Biochemist: The target is a copper-binding protein from unclassified Acidobacteriota, possibly one domain of it: MMILKATLSVSCRQQLRVNDAPATPTPATVTGTPLELPSPVIGKPYFGTGVITIINRKEGGIEIKHEEIKGLMPAMTMEFLVKTRSLLNEVQVGNRVDFTVVETGKGEFITELKKTVQ

The starting binder is a nanobody, numbered sequentially along its chain: EVQLVESGGGLVQAGGFLRLSCELRGSTFRNRPMAWFRQAPGKEREFVAGMGMYTEYAEFVKGRFTISRDNAKSTVYLQMSSLKPEDTAIYFCARTWSYFGPFTEENVAYWGRGTQVTVSS

This is the structural model for those sequences.
Amino acid sequence: MMILKATLSVSCRQQLRVNDAPATPTPATVTGTPLELPSPVIGKPYFGTGVITIINRKEGGIEIKHEEIKGLMPAMTMEFLVKTRSLLNEVQVGNRVDFTVVETGKGEFITELKKTVQ
Amino acid sequence: EVQLVESGGGLVQAGGFLRLSCELRGSTFRNRPMAWFRQAPGKEREFVAGMGMYTEYAEFVKGRFTISRDNAKSTVYLQMSSLKPEDTAIYFCARTWSYFGPFTEENVAYWGRGTQVTVSS
Repeated sequence: MMILKATLSVSCRQQLRVNDAPATPTPATVTGTPLELPSPVIGKPYFGTGVITIINRKEGGIEIKHEEIKGLMPAMTMEFLVKTRSLLNEVQVGNRVDFTVVETGKGEFITELKKTVQ
Repeated sequence: EVQLVESGGGLVQAGGFLRLSCELRGSTFRNRPMAWFRQAPGKEREFVAGMGMYTEYAEFVKGRFTISRDNAKSTVYLQMSSLKPEDTAIYFCARTWSYFGPFTEENVAYWGRGTQVTVSS
């Protein structure tokens, strides 16, 4: 249980500075709190947009170089699982897509995925 | 086929250190959430460390273990230091569905076979 002296911090858990991720490490920063590290609300849709860089049809995964997903994560390249593999049938690497990700309590899944018209 | 292959376990004296490795084979690795769990003899499997959007450590290992990853090698690591006899367990690598935690057995997608760590006093 770490401290968060400067905190407001939720001393109940320690948040990592992601060392290998491309995300900017926004460590517990300055106000001494991990306030930039939200917990997703179960059932709430979060909306993203980006370009597909890899599709893993066998596992139902899709890697997207995406812009900031407000309230959830900064712009980065990340692999997401889709809730239903048929969502991958309409897209291919290089497509720009709009997508919805939802926290289910057992993980975060893309629930909607569609190419943008361009 | 997706496989998680742990290595790096062994026998070490108290106060020593080990680095466990877990290679993901048969799938893409980059930025997938990964975790380490352990199971001591006669006990339930318990969370040790996880890495998704954030890193999380179980209370008992904070300050002594560090999880990290190397996406080019499709490998997650657990660097263990200041080892104690109570750290003796089979350590399991896991791929999980949760980017934000908590890391629980219920949200593990795939388990590795485990690697034994034995810490002698």

Structural biologist: All structures and outcomes here are computed predictions, not measurements.

Biochemist: Does Y99D, in the binder's CDR3, strengthen or weaken the complex?

Structural biologist: It is predicted to weaken it. Tyr99 rests on the target's Met78 and hydrogen-bonds with its Glu79 and Glu108. The mutant can't be placed reliably, so repulsion between aspartate and those glutamates is only a guess.

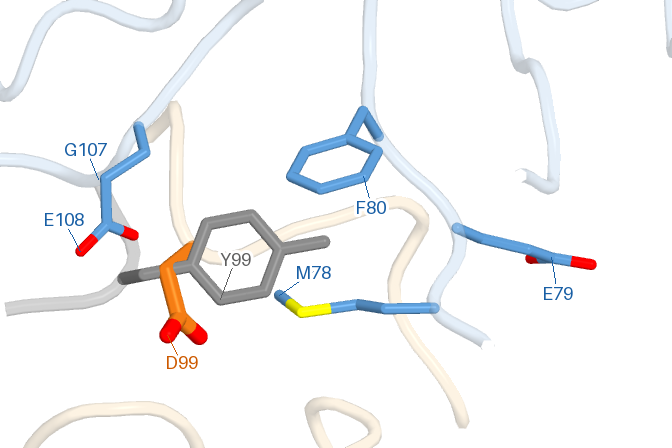
Y99D, with the old side chain gray, the new one orange, and target Met78, Glu79 and Glu108 blue. Each close-up shows one of several predicted models, with close polar atoms joined by dashes; some don't hold up in repeat predictions, and the text doesn't count them.

Biochemist: Does Y99N bind more tightly than the reference, our best design so far?

Structural biologist: No, predicted binding is essentially unchanged, so the starting design stays. This pose is uncertain too, but tolerance of neutral asparagine suggests that aspartate's charge matters more than losing the ring.

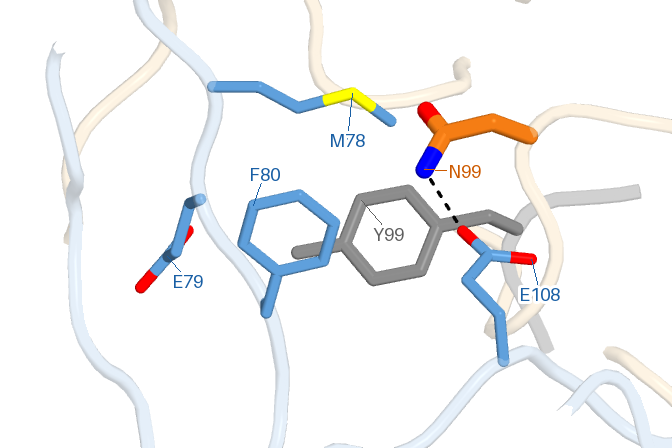
Y99N with target Met78, Glu79, Phe80 and Glu108.

Biochemist: Is T55V, in CDR2, good or bad news for binding?

Structural biologist: Neutral news, as modelled. Thr55 lies against target Leu16, whereas valine only grazes target Asp20. As the pose shifts, binder Arg95 gains a salt bridge to target Glu79, perhaps offsetting binder Ser27's lost hydrogen bond to target Glu59.

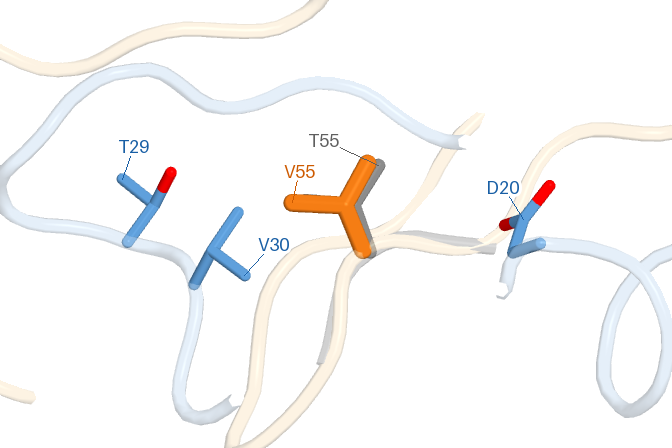
T55V with target Asp20, Thr29 and Val30, the old binder overlaid on the new pose.

Biochemist: Do E56Y and F100L together make the binder more or less sticky?

Structural biologist: About equally sticky, by prediction. Glu56 in CDR2 has no steady partner, while Phe100 in CDR3 nestles among the target's Pro40, Leu72, Met73 and Glu108. Leucine might preserve that largely nonpolar contact, but there is no trustworthy pose to check.

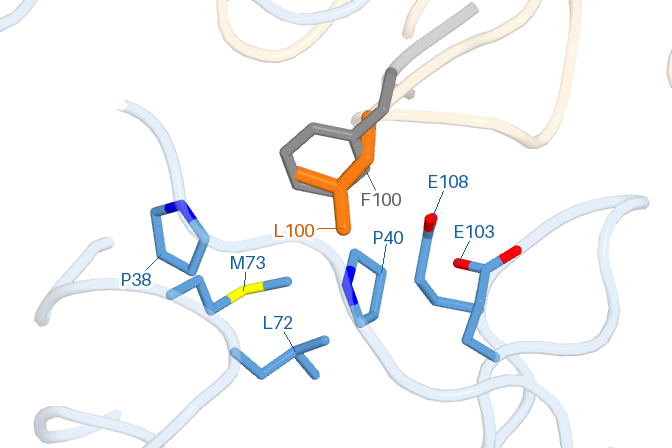
F100L with target Pro40, Leu72, Met73 and Glu108.

Biochemist: Would R30N, in CDR1, be worth keeping?

Structural biologist: Not especially; computed binding barely changes. Arg30 forms a salt bridge with target Glu63, which asparagine merely brushes, so that charge pair seems dispensable.

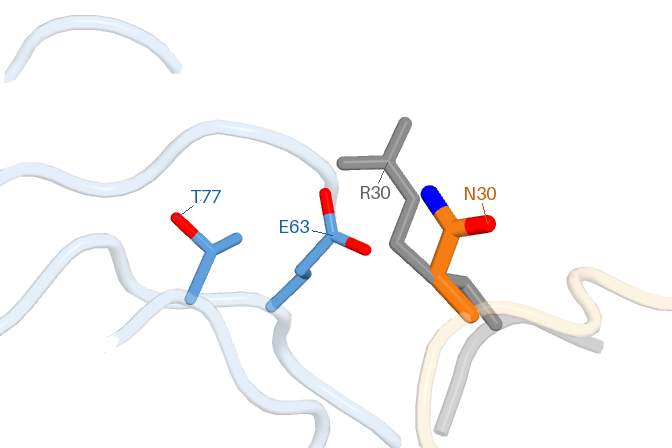
R30N with target Glu63 and Thr77.

Biochemist: Does R30P with N31R strengthen or weaken the complex?

Structural biologist: It strengthens the predicted complex greatly and becomes the reference. The binder adopts a different pose, with Pro30 giving up the bridge to target Glu63. Asn31 hydrogen-bonds to target Thr77's backbone, whereas Arg31 pairs with target Glu63 and Glu79, also bonding to the latter through its own backbone. Arginine suits this acidic patch and proline may shape CDR1, but this mutant can't separate their effects.

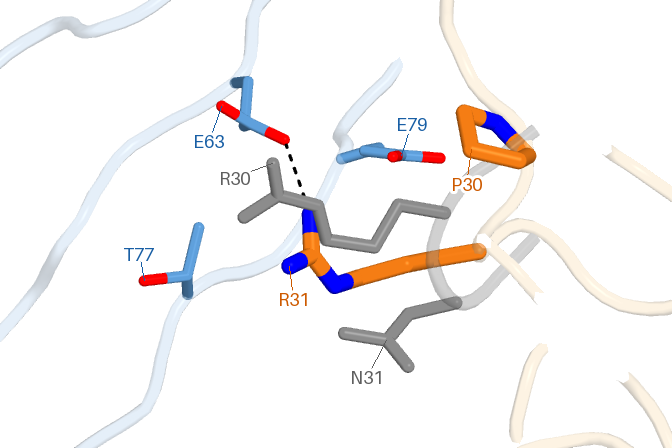
R30P and N31R with target Glu63, Thr77 and Glu79, the binders overlaid.

Biochemist: Does the mutant with Y57S and N107Y bind more tightly than this reference?

Structural biologist: No, predicted binding is weaker. Position 57 in CDR2 has no steady contact either way. In CDR3, Asn107 skims target Gly105 and Lys106, while tyrosine presses on both and bonds to the glycine's backbone. Binder Trp97 loses its contact with Lys106, a possible cost, though either substitution could be responsible.

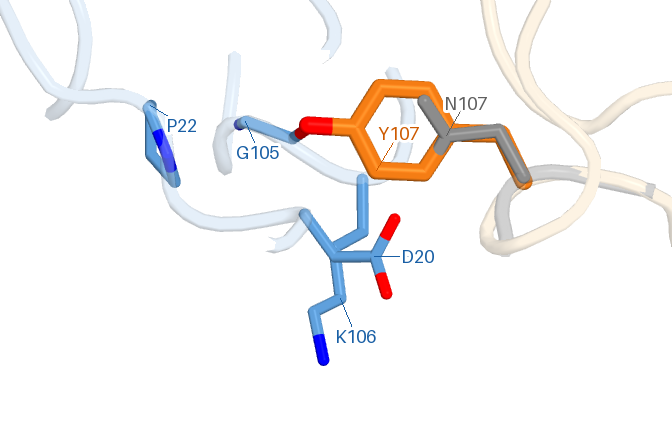
N107Y with target Gly105 and Lys106, the binders overlaid.

Biochemist: Is S98T, in CDR3, good or bad news?

Structural biologist: Bad news: modelled binding suffers. Serine and threonine both hydrogen-bond to target Glu108, so the contacts don't explain it. The added methyl may be what nudges the pose.

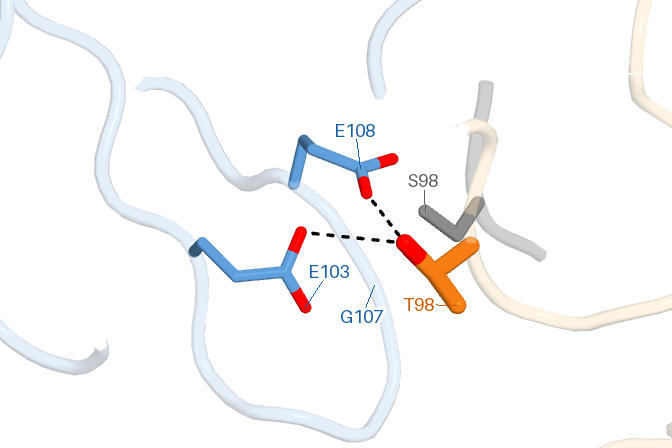
S98T with target Glu103, Gly107 and Glu108.

Biochemist: With Y99K, does the binder become more or less sticky?

Structural biologist: Less sticky, in the prediction. Lysine keeps tyrosine's hydrogen bonds and adds a salt bridge to target Glu108, while CDR2 picks up target Arg13 and Gln14. But in the shifted pose, binder Thr28 loses a bond to target Glu59, and binder Arg32 loses contacts with target Glu79 and Leu81. Those CDR1 losses may outweigh the gains.

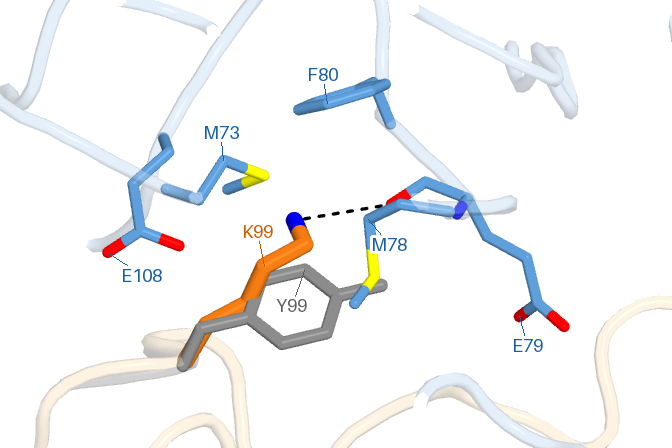
Y99K with target Met78, Glu79, Phe80 and Glu108, the binders overlaid.

Biochemist: Would F100Y be worth adopting?

Structural biologist: Not especially; expected binding hardly moves. The ring still meets the target's Pro40, Leu72 and Glu108, trading contact with its Met73 for a hydrogen bond to Leu72's backbone, apparently an even exchange.

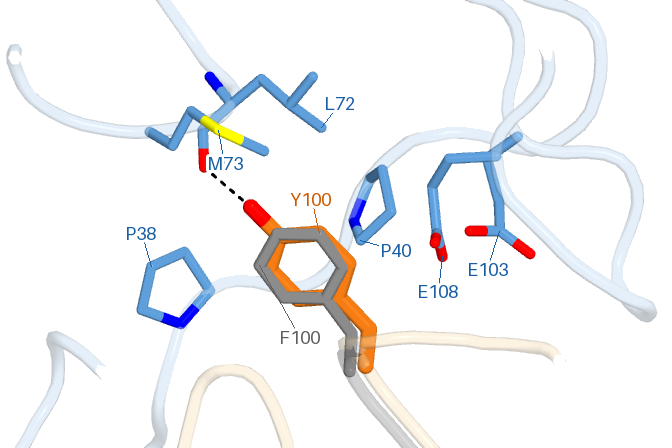
F100Y with target Pro40, Leu72, Met73 and Glu108, the binders overlaid.

Biochemist: Does N107F strengthen or weaken the complex?

Structural biologist: It weakens the modelled complex greatly. Where asparagine touches lightly, phenylalanine lies against target Leu81, Lys106, Gly107 and Phe109, and the binder sits differently. As with tyrosine here, a bulky ring may compete with binder Trp97 for the same surface.

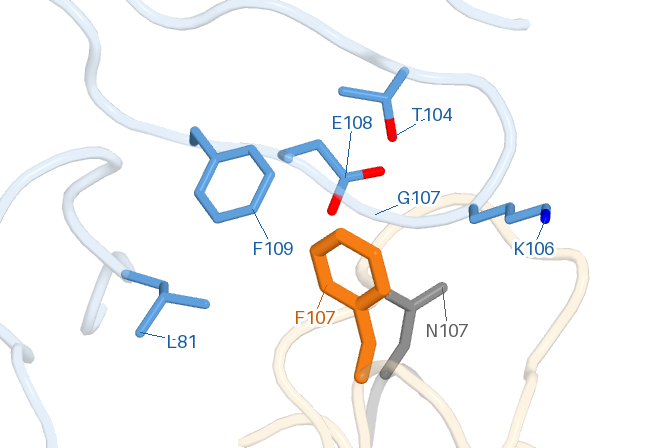
N107F with target Leu81, Lys106, Gly107 and Phe109, the binders overlaid.

Biochemist: Do R31F and Y54R together give tighter binding than the reference?

Structural biologist: No, predicted binding is far weaker. Phe31 loses arginine's bridges to target Glu63 and Glu79 and finds no steady partner. In CDR2, Arg54 swaps a glancing contact with target Leu37 for a hydrogen bond to target Ser39. Salt bridges form elsewhere, but binder Ser27 and Thr28 lose bonds to the target's Asn56 and Glu59 patch. CDR1 seems to loosen, though neither substitution can be blamed alone.

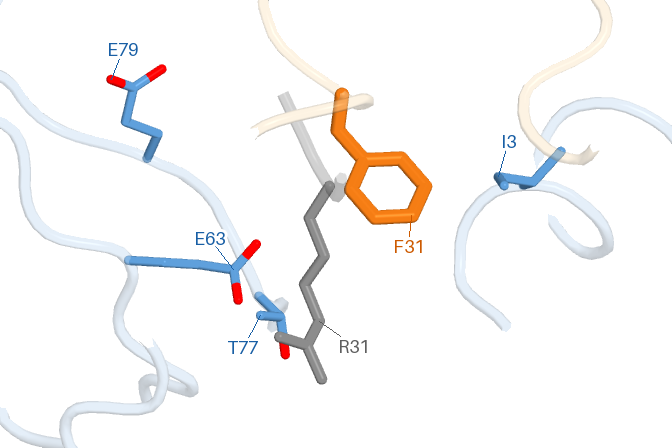
R31F with target Glu63, Thr77 and Glu79.

Biochemist: Is W97F, in CDR3, good or bad news?

Structural biologist: Neutral news for computed binding. The smaller ring stays on target Lys106 but leaves target Leu81. A new hydrogen bond from binder Ser98 to target Glu103 may compensate.

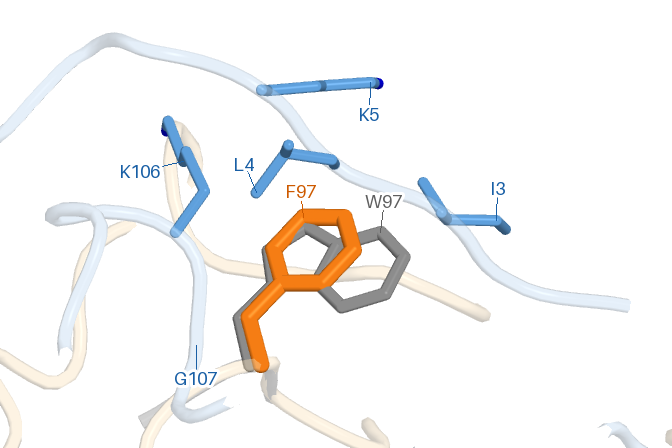
W97F with target Lys106 and Gly107, the binders overlaid.

Biochemist: Does S98N make the binder more or less sticky?

Structural biologist: About equally sticky, as modelled. Asparagine loses serine's hydrogen bond to target Glu108, but binder Phe100's backbone gains one to that glutamate, possibly making up the difference.

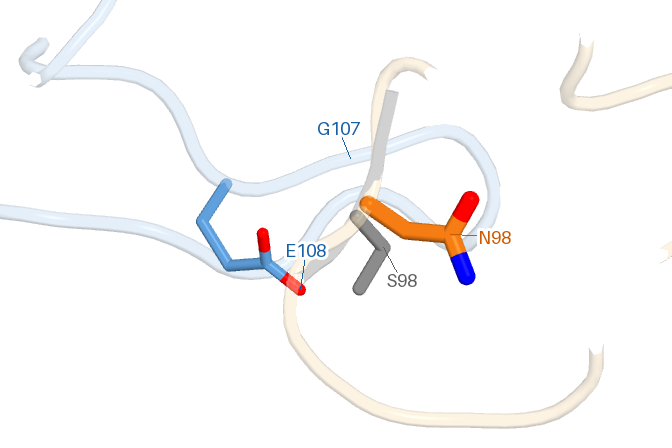
S98N with target Gly107 and Glu108, the binders overlaid.

Biochemist: Would A109E, in CDR3, be worth keeping?

Structural biologist: Yes, predicted binding improves, and it joins the reference. Alanine has no steady contact, and glutamate only grazes target Leu81. The pose shifts, bringing binder Trp97 onto target Phe109, while binder Met53 and Tyr99 lose packing against target Met76 and Glu108, respectively. The benefit may be indirect, since the new charge finds no partner on the target.

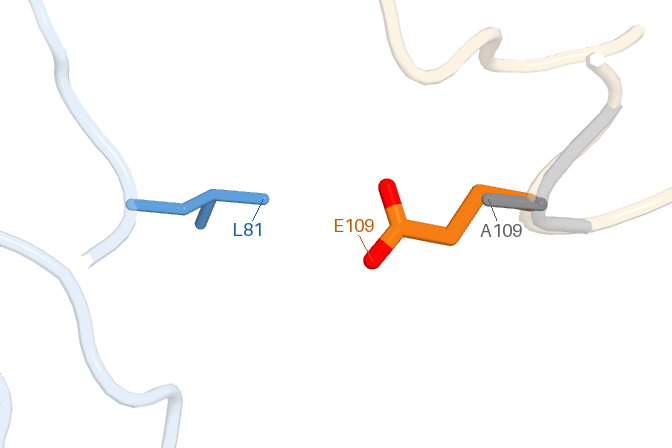
A109E with target Leu81, the binders overlaid.

Biochemist: Does R31N, restoring the original residue, strengthen or weaken the complex?

Structural biologist: Neither, by prediction, so Arg31 stays. Asparagine loses the bridge to target Glu63 but keeps the packing and backbone hydrogen bond with target Glu79, both of which Phe31 lacks. The earlier large gain may therefore owe more to Pro30 and the new pose than to arginine's charge.

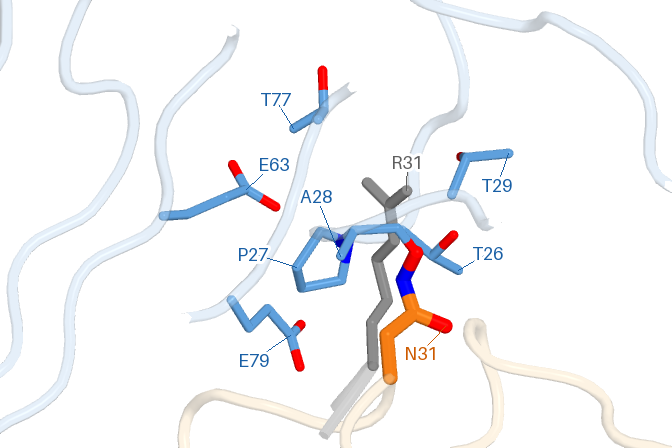
R31N with target Glu63, Thr77 and Glu79.

Biochemist: Does W97Y bind more tightly than the reference?

Structural biologist: Yes, it is predicted to bind more tightly and is carried forward. Tyrosine meets the same target residues as tryptophan: Leu81, Lys106 and Phe109. Binder Met53 also regains target Met76, so the smaller ring may let the binder settle better, although its own contacts don't explain the gain.

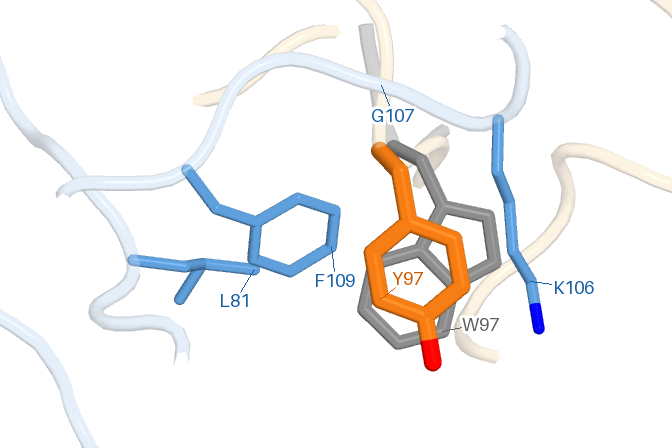
W97Y with target Leu81, Lys106 and Phe109.

Biochemist: Is Y97N with E109P good or bad news?

Structural biologist: Bad news: computed binding suffers. Asn97 keeps target Phe109 and gains a backbone bond with target Glu108, but leaves target Leu81 and Lys106. Pro109 has no steady contact, and binder Ser98 loses its bond to Glu108. Either the missing ring or proline's constraint on the loop could be responsible.

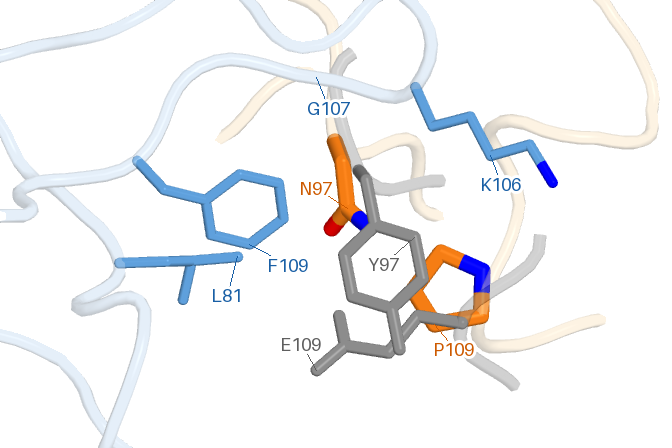
Y97N and E109P with target Leu81, Lys106 and Phe109.

Biochemist: With Y54V, is the binder more or less sticky?

Structural biologist: About equally sticky in the prediction, so the reference stays. Tyr54 scarcely reaches target Leu37, while valine rests on target Arg13. That may balance binder Met53 leaving target Met73 and binder Ser98 losing its bond to target Glu108.

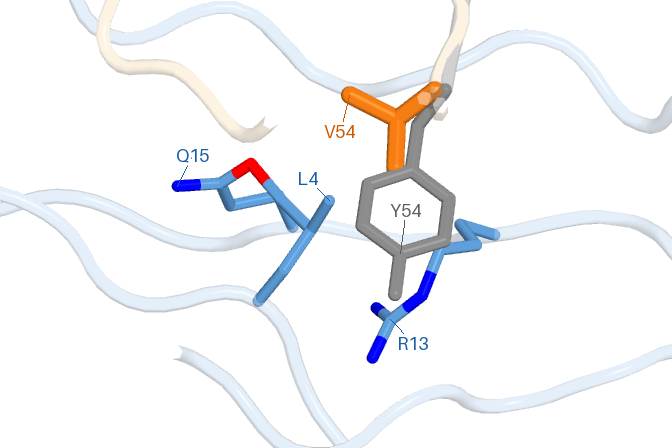
Y54V with target Leu4, Arg13 and Gln15, the binders overlaid.

Biochemist: Which design comes out best overall?

Structural biologist: The one carrying R30P, N31R, W97Y and A109E, which has a confidently modelled interface and is predicted to bind far better than the start: EVQLVESGGGLVQAGGFLRLSCELRGSTFPRRPMAWFRQAPGKEREFVAGMGMYTEYAEFVKGRFTISRDNAKSTVYLQMSSLKPEDTAIYFCARTYSYFGPFTEENVEYWGRGTQVTVSS

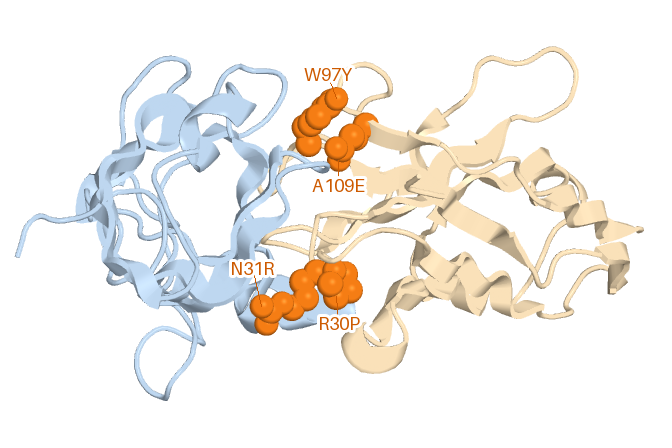
The final complex, target pale blue and binder pale orange, with side chains that differ from the start as orange spheres.

Biochemist: So what does this target want from a binder?

Structural biologist: The predictions favor a CDR1 seated on the target's acidic patch of Glu59, Glu63 and Glu79. On the binder, that means hydrogen-bonding Ser27 and Thr28, a well-packed Phe29, proline at 30, arginine or asparagine at 31, and Arg32, supported by Arg95 from CDR3.

In CDR3, they favor a ring at 97, preferably tyrosine, against target Leu81, Lys106 and Phe109. Binder Ser98 bonds to target Glu108, binder Tyr99 covers target Met78, and phenylalanine or tyrosine at 100 fits target Pro40 and Leu72. Glutamate at binder position 109 helps, probably indirectly. In CDR2, Met53 lies against the target's methionines.

They disfavor aspartate or lysine at binder position 99, threonine at 98 and bulky rings at 107. Phenylalanine at 31, asparagine at 97 and proline at 109 are suspect, though seen only in paired substitutions. Extra contacts at one position appear to count for little if they unseat the rest of CDR1 or CDR3.